The target is the outer membrane protein OmpA from Myroides guanonis.

Target sequence, possibly a single domain of the protein: MKQLQQVIATLFVLVTTMVSAQGPSVTLKGKVYDKESQEGIEQAEIRLYDNKGSVLTTVITNSIGEYQLELESEEKRFKVEAKAKDYNQAEVLIDKSKQGLVVDFGLYRQVLPIEKSHLPTIYFDFDSSFLTEKAKEELKQVVSFMNTNPTVKVRVNAHTDTRGSSDYNDWLSSRRAARVKKWLIENGGIEKERIEELYFGKTQLSNSCKDGILCSKEQHQENRRCDFEIVTR

Starting nanobody, numbered sequentially along the chain: QVQLQESGGGLVQPGGSLRLSCAASGTGSFGYNVGWYRQAPGKERELVASITDDFAIVYAESVEGRFTISRDNVKNTLYLQMNSLKPEDTAMYYCRDMRRKSWGQGTQVTVSS

The two are predicted to dock like this:
């Protein structure tokens, strides 16, 4: 009686071990973290895309920034994208692997939007490369912007009006650029590697006051300037 | 044309550490996605680790927690810190810029007692 019941139970256990195969899968796991603080980012979104740009799966990170997903695709390449509120997004292409992969994302917090109209143009007096008090006030805005955006590099573009020779104006515009750069370094504390300087003499006017045209003092003033280009990355 | 030069390989005992370096020279810098591959005798090259310019980092699971990839874009150099080395880590290690099909000369890592 005991032996017959044990035989039936053994056969029942053997019948229940059949498992439907769903094909091989590869584990993809990792962390999403704040690059500056090194702390995990909760509720970051991880999206997996195929090579055609279709979303295969989406998961979110736990309270310490960890995630895991199973990859059950025959595709050879995938894109993994990480997004989190108030952070820049990141992505990476990965090739199909026989072993599991660990994919970590160090995200930077979004900074204020960078717009070229946000940086002022500064102006110079006739035949001068010295910074006016108004120019110094406007350069403080450039310093504030660069401190708020510590990875940003700027290009200082210096110009003259048309009066005088091209050689003289090349020299004068070069001095204007150099003094702006020096002021940003010495008074703004900006690293020199974050500032490029260019000079154009009278070759890039902001108006129609080229040689041979009669122009007002105000029109010439518009050309005695430095403007700024944002050079990121 | 970017030229890649690996260094830092050698013979080390199990449990030891090595730091691999890859310097990029020539015209330009490392691309957006750069990494380390390895090839053991009789095996295919496999990804060890990669890092993008915005710090998406990929590791093979076999090296998780033991290896750390990093890049210095100012020095134009890629690093692989290898800790807790095992005999299975014995391979030729290659630096790669992922947008290029060319490979460096490699640096040999041998883990044996």
């Amino acid at each position: 009686m005991k032996q017959l019941q044990q035989v039936i139970a053994t056969l029942f256990v053997l019948v229940t071990t059949m498992v439907s195969a769903q094909g091989p899968s590869v584990t993809l796991k990792g962390k999403v973290y704040d690059k500056e603080s090194q702390e995990g980012i909760e509720q970051a979104e991880i999206r997996l895309y195929d090579n055609k740009g279709s979303v295969l799966t989406t998961v979110i990170t736990n309270s310490i920034g960890e995630y895991q997903l199973e990859l059950e695709s025959e595709e050879k390449r995938f894109k993994v994208e990480a997004k989190a509120k108030d952070y820049n997004q990141a992505e990476v292409l990965i090739d199909k692997s026989k072993q599991g992969l660990v994919v970590d994302f160090g995200l930077y917090r979004q900074v204020l939007p960078i717009e070229k109209s946000h940086l002022p143009t500064i102006y110079f007096d006739f035949d001068s490369s010295f910074l006016t008090e108004k120019a110094k006030e406007e350069l403080k805005q450039v310093v504030s912007f660069m401190n708020t955006n510590p990875t940003v590099k700027v290009r200082v573009n210096a110009h003259t009006d048309t009066r005088g020779s091209s050689d003289y104006n090349d020299w004068l515009s070069s001095r204007r650029a150099a003094r702006v750069k020096k002021w940003l370094i010495e008074n703004g504390g900006i690293e020199k590697e974050r500032i490029e300087e260019l000079y154009f003499g009278k070759t890039q006017l902001s108006n129609s006051c080229k040689d041979g045209i009669l122009c007002s003092k105000e029109q010439h003033q518009e050309n005695r300037r430095c403007d700024f280009e944002i050079v990121t990355r | 044309q970017v030229q890649l030069q690996e260094s830092g390989g050698g013979l080390v005992q199990p449990g030891g550490s090595l730091r691999l370096s890859c310097a990029a020279s020539g015209t330009g810098s490392f691309g957006y996605n750069v990494g380390w591959y390895r090839q053991a005798p009789g095996k295919e090259r496999e990804l060890v680790a990669s890092i993008t310019d915005d710090f998406a980092i990929v590791y093979a699971e076999s090296v998780e927690g033991r290896f750390t990839i990093s890049r210095d874009n100012v020095k134009n150099t890629l690093y692989l810190q290898m800790n807790s080395l095992k005999p299975e880590d014995t391979a030729m290690y290659y630096c790669r810029d992922m947008r290029r099909k060319s490979w460096g000369q490699g640096t040999q890592v041998t883990v044996s007692s």

All structures and binding effects described here are computed predictions, not measurements.

In round 1, the binder undergoes F55D, and its complex with the target is predicted to form far less readily than the starting design's. Phe55, in CDR2, rests against target Lys35 and forms a backbone hydrogen bond with target Gly106. The variant has no reliable binding pose. Although aspartate could in principle pair with the lysine, the result suggests that nonpolar surface matters more here.

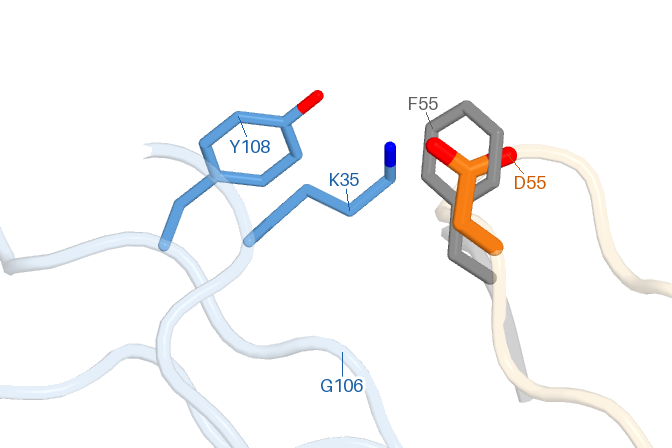
F55D overlaid on the earlier pose, with the old side chain gray, the new one orange and target Lys35, Gly106 and Tyr108 blue. Each close-up shows one of several predicted models, with close polar atoms joined by dashes; some don't hold up in repeat predictions, and the text doesn't count them.

Round 2 tests a variant carrying A56E and Y59F, which is expected to associate far less readily than the running best. In CDR2, Ala56 sits against target Val92 and Phe105, while Tyr59 pairs its backbone with target Val102. The variant cannot be placed with confidence. Glutamate plausibly suits Ala56's hydrophobic surroundings poorly, but its effect cannot be separated from the loss of the tyrosine hydroxyl.

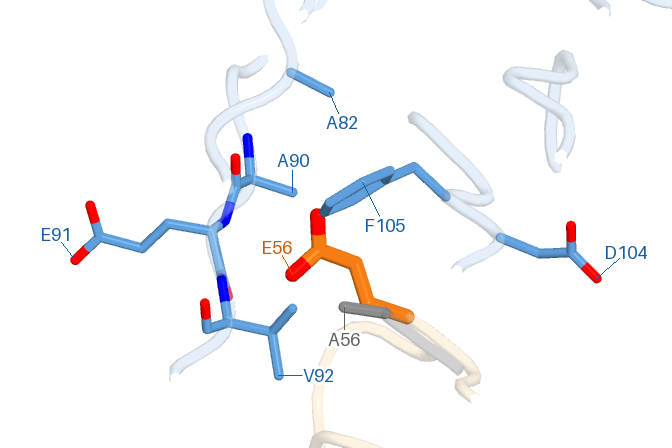
A56E overlaid on the earlier pose, near target Val92, Asp104 and Phe105.

N33T and A56R, placed together in the running best in round 3, shift predicted binding very unfavorably. Asn33, in CDR1, only grazes target Val92 and Leu93, and the variant's binding mode is uncertain. Charges of both signs at position 56 have now accompanied large losses. This is consistent with a preference for a small nonpolar residue, although neither mutation was tested alone.

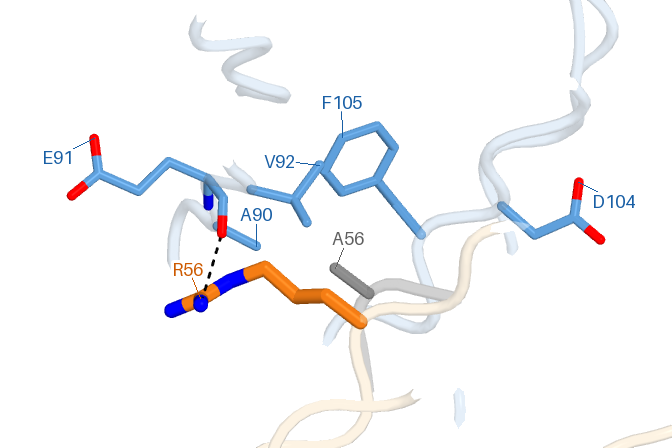
A56R beside target Glu91, Val92 and Phe105.

In the D54S variant of round 4, the modelled interaction with the target is greatly weakened. Asp54, in CDR2, makes only marginal contact with target Gln89, Ala90 and Gly106, yet serine leaves no dependable pose. These contacts do not explain so large an effect.

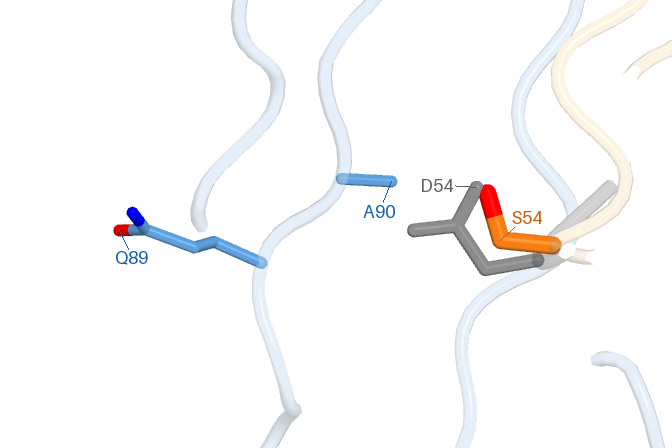
D54S near target Gln89 and Ala90.

If the binder undergoes V58T, as in round 5, the complex is predicted to form much less readily. Val58, in CDR2, nestles among target Val92, Ile94 and Val103, whereas the threonine variant finds no convincing fit. Threonine keeps the shape of valine but exchanges a methyl for a hydroxyl, so the likely cost is a polar group facing a hydrophobic patch.

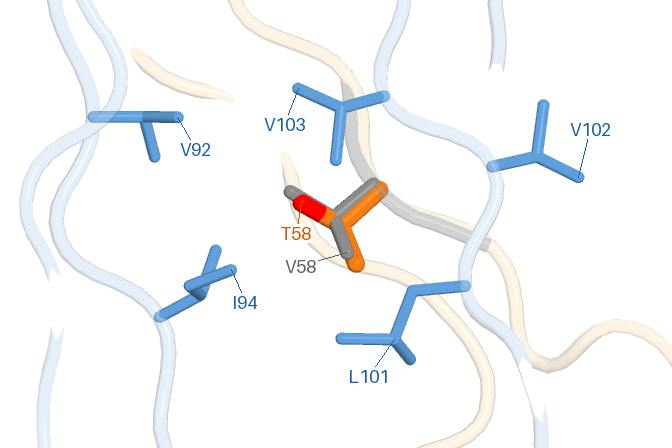
V58T overlaid on the earlier pose, among target Val92, Ile94 and Val103.

The round 6 variant combines D54S and I57T and is expected to associate far less readily than the running best. Ile57, in CDR2, shares a backbone hydrogen bond with target Asp104, but the variant's contacts cannot be assigned reliably. Because D54S alone gives a large loss, this round says little about Thr57.

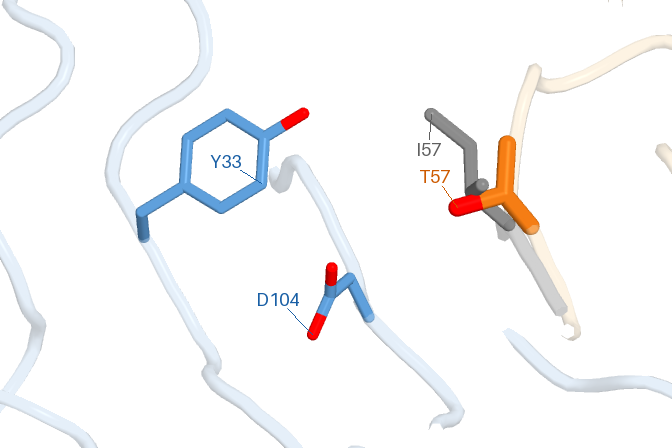
I57T near target Tyr33 and Asp104.

F55I, introduced in round 7, shifts predicted binding very favorably, and this variant becomes the running best. Ile55 keeps the backbone bond to target Gly106 and packs against target Ala90 and Tyr108, where phenylalanine lay against Lys35. Binder Asp54 gains hydrogen bonds to target Lys35 and Tyr108, and framework Tyr37 gains one to target Asp95. The smaller, branched side chain appears to seat the loop better while remaining hydrophobic.

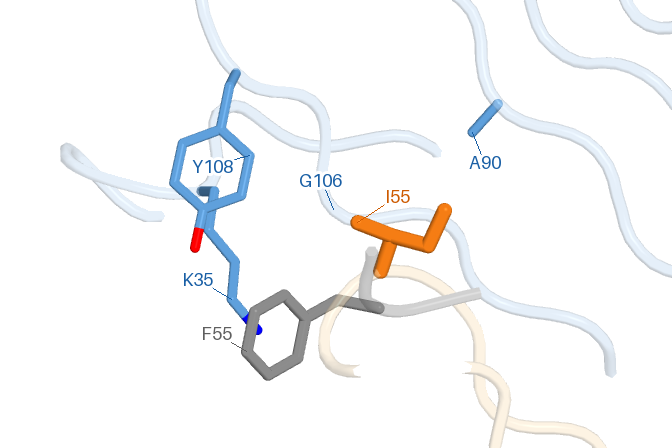
F55I with target Lys35, Ala90, Gly106 and Tyr108.

Round 8 applies D54S to this new background, and the modelled interaction is greatly weakened. Asp54 now bonds to target Lys35 through its backbone, and both packs against and hydrogen-bonds to target Tyr108. With serine, no trustworthy pose emerges. The shorter, neutral side chain may be unable to hold Tyr108, although the mutation was also costly before that contact existed.

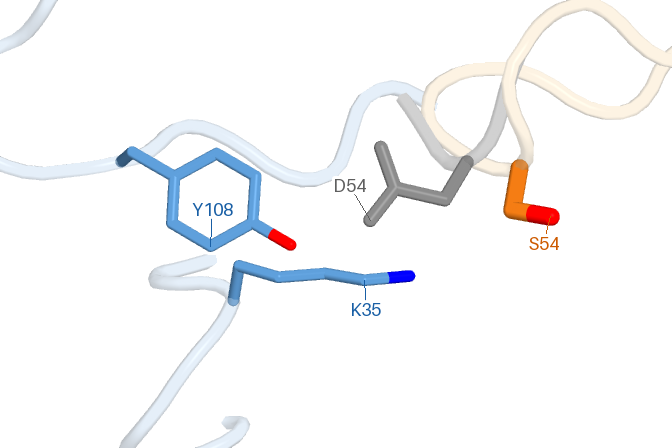
D54S overlaid on the earlier pose, beside target Lys35 and Tyr108.

If the binder undergoes both D54S and R96I, in round 9, the complex is predicted to form less readily. Ser54 retains the backbone bond to target Lys35 but loses Tyr108. In CDR3, Arg96 forms a salt bridge with target Asp95 while lying near the like-charged target Arg77, whereas Ile96 makes no lasting contact.

The binder also shifts. Its Thr52 and Ala56 gain packing against target Val92, but Ile55, Val58 and Ala60 lose target Tyr108, Leu101 and Gln99, respectively, and binder Lys101 approaches target Arg77. The penalty is milder than for D54S alone, for reasons the contacts leave unclear.

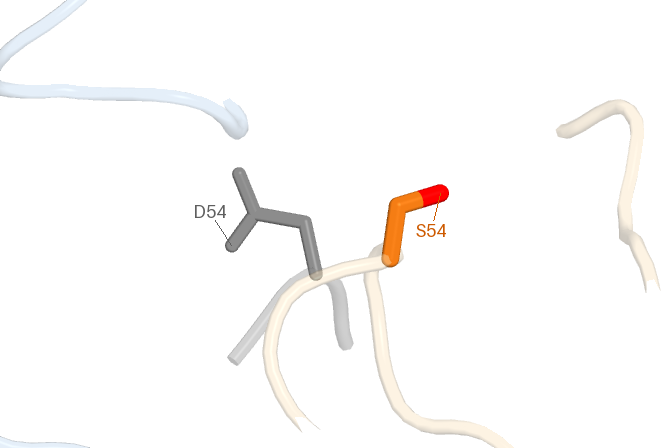
D54S with the earlier binder overlaid on the new pose and no target residue close enough to draw.

The round 10 variant, carrying I55V and R96K, is expected to associate about as readily as the running best, which is retained. Val55 reproduces the contacts of isoleucine with target Ala90, Gly106 and Tyr108. Lys96 loses the salt bridge to target Asp95 but also escapes target Arg77, and binder Val58 loses target Leu101. Either branched residue seems adequate at position 55, and the attraction and repulsion at position 96 may roughly cancel.

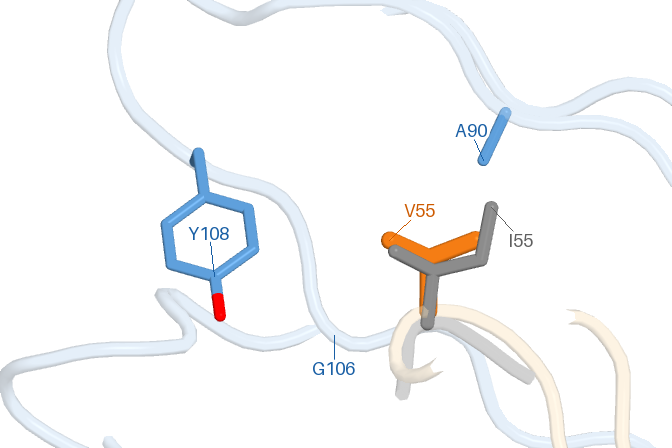
I55V with target Ala90, Gly106 and Tyr108.

D54S and I55G, placed in the running best in round 11, shift predicted binding very unfavorably. The two original residues both engage target Tyr108, and without them the pose is unresolved. Glycine offers no side chain for packing and probably loosens the loop, but D54S alone could account for the result.

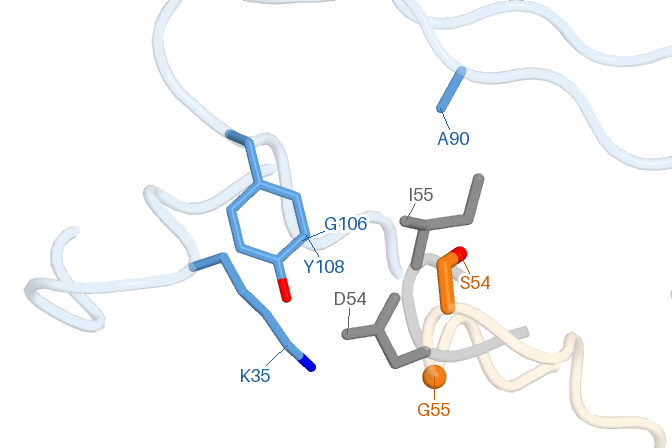
I55G and D54S overlaid on the earlier pose, near target Lys35, Ala90, Gly106 and Tyr108.

In the Y59W variant of round 12, the computed interaction is greatly weakened, and no credible pose remains. Tyr59 binds target Val102 through its backbone, a bond that tryptophan could also make. The larger ring may disturb this pairing, but the contacts do not establish a cause.

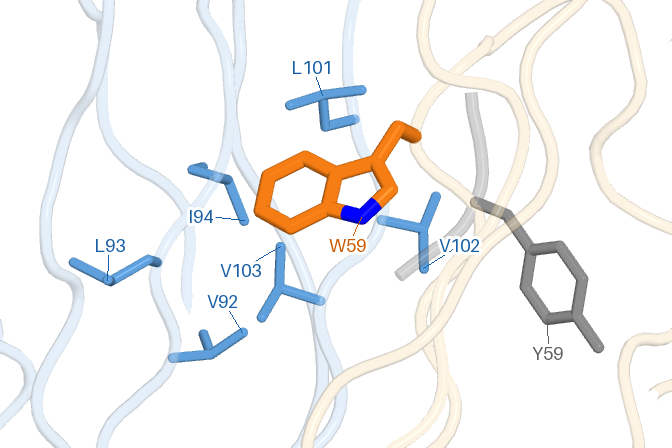
Y59W overlaid on the earlier pose, near target Leu101, Val102 and Val103.

If the binder undergoes V58W, in round 13, the complex is predicted to form far less readily. Val58 in the running best contacts target Ile94, Leu101 and Val103, while the tryptophan variant has no well-defined placement. Together with V58T, this suggests that the patch requires a side chain that is both nonpolar and compact.

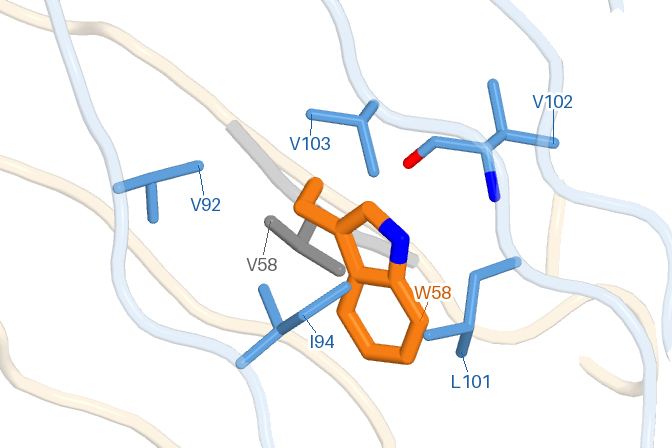
V58W overlaid on the earlier pose, among target Ile94, Leu101 and Val103.

The round 14 variant carries I57T alone and is expected to associate more readily than the running best, which it replaces. Thr57 keeps the backbone bond to target Asp104, and no new contact explains the gain. Threonine favors strand conformations and may suit an acidic neighbor better than isoleucine does. The loss in round 6 therefore probably reflects D54S, although the background differed.

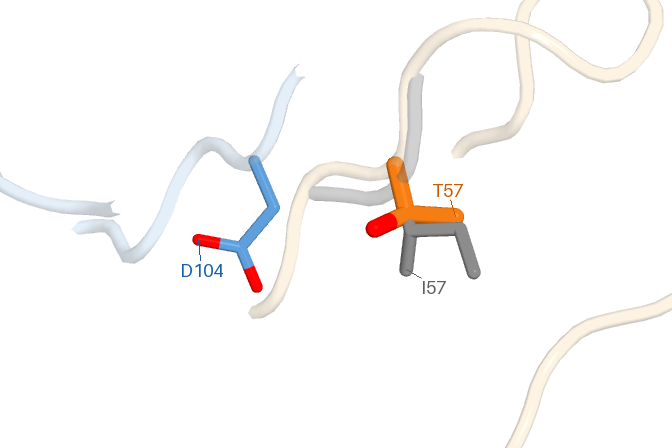
I57T beside target Asp104.

F30D and T52A, placed in the running best in round 15, shift predicted binding favorably, and both are kept. Position 30, in CDR1, has no persistent target contact with either residue. In CDR2, Thr52 only brushes target Glu91 and Val92, whereas Ala52 packs against Val92. Binder Ala56 and Val58 also gain contact with Val92, and Met98 in CDR3 with target Leu93. The smaller alanine may allow a closer approach, but neither mutation can be credited individually.

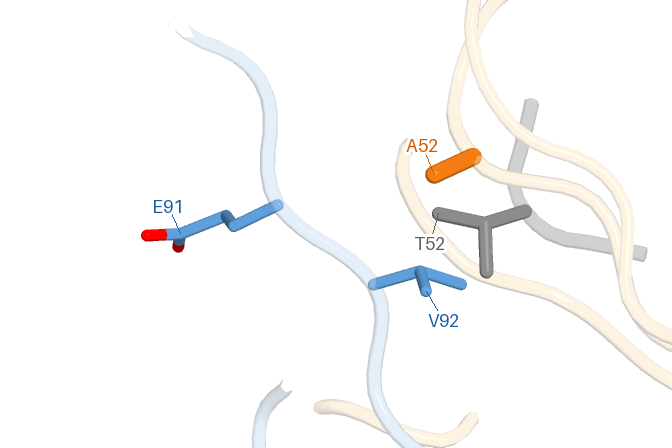
T52A beside target Glu91 and Val92.

The best design overall carries F30D, T52A, F55I and I57T. It has a confidently modelled interface and is predicted to bind far better than the starting nanobody.

Final sequence: QVQLQESGGGLVQPGGSLRLSCAASGTGSDGYNVGWYRQAPGKERELVASIADDIATVYAESVEGRFTISRDNVKNTLYLQMNSLKPEDTAMYYCRDMRRKSWGQGTQVTVSS

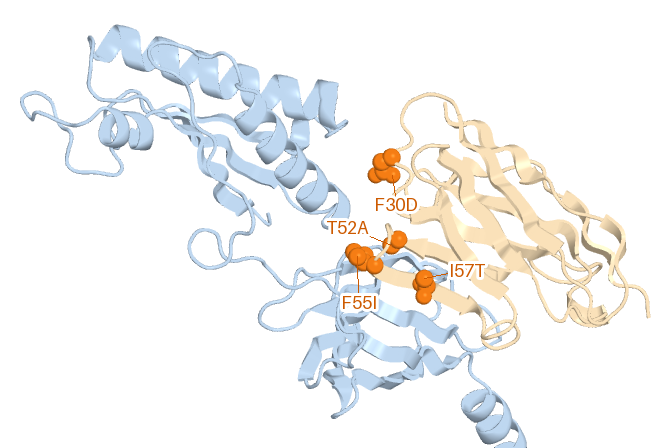
The final complex, with the target pale blue, the binder pale orange and the side chains that differ from the start as orange spheres.

The predictions favor a binder whose CDR2 runs alongside a target strand, with the backbones of positions 55, 57 and 59 bonded to target Gly106, Asp104 and Val102. The preferred side chains are aspartate at 54 for target Tyr108, isoleucine or possibly valine at 55 for target Ala90 and Tyr108, threonine at 57 and tyrosine at 59. Small nonpolar residues, namely Ala52, Ala56 and Val58, cover the hydrophobic surface formed by target Val92, Ile94, Leu101, Val103 and Phe105.

Polar contacts surround this core, although they were not varied. Binder Tyr37 bonds to target Asp95, binder Glu46 and Ser62 bond to target Gln99, and binder Glu61 and Arg99 form salt bridges with target Lys29 and Glu91, respectively. The Arg96 salt bridge appears dispensable. The predictions disfavor serine at 54, aspartate or a return to phenylalanine at 55, a polar or bulky residue at 58, tryptophan at 59 and, on evidence from paired mutations only, a charged residue at 56.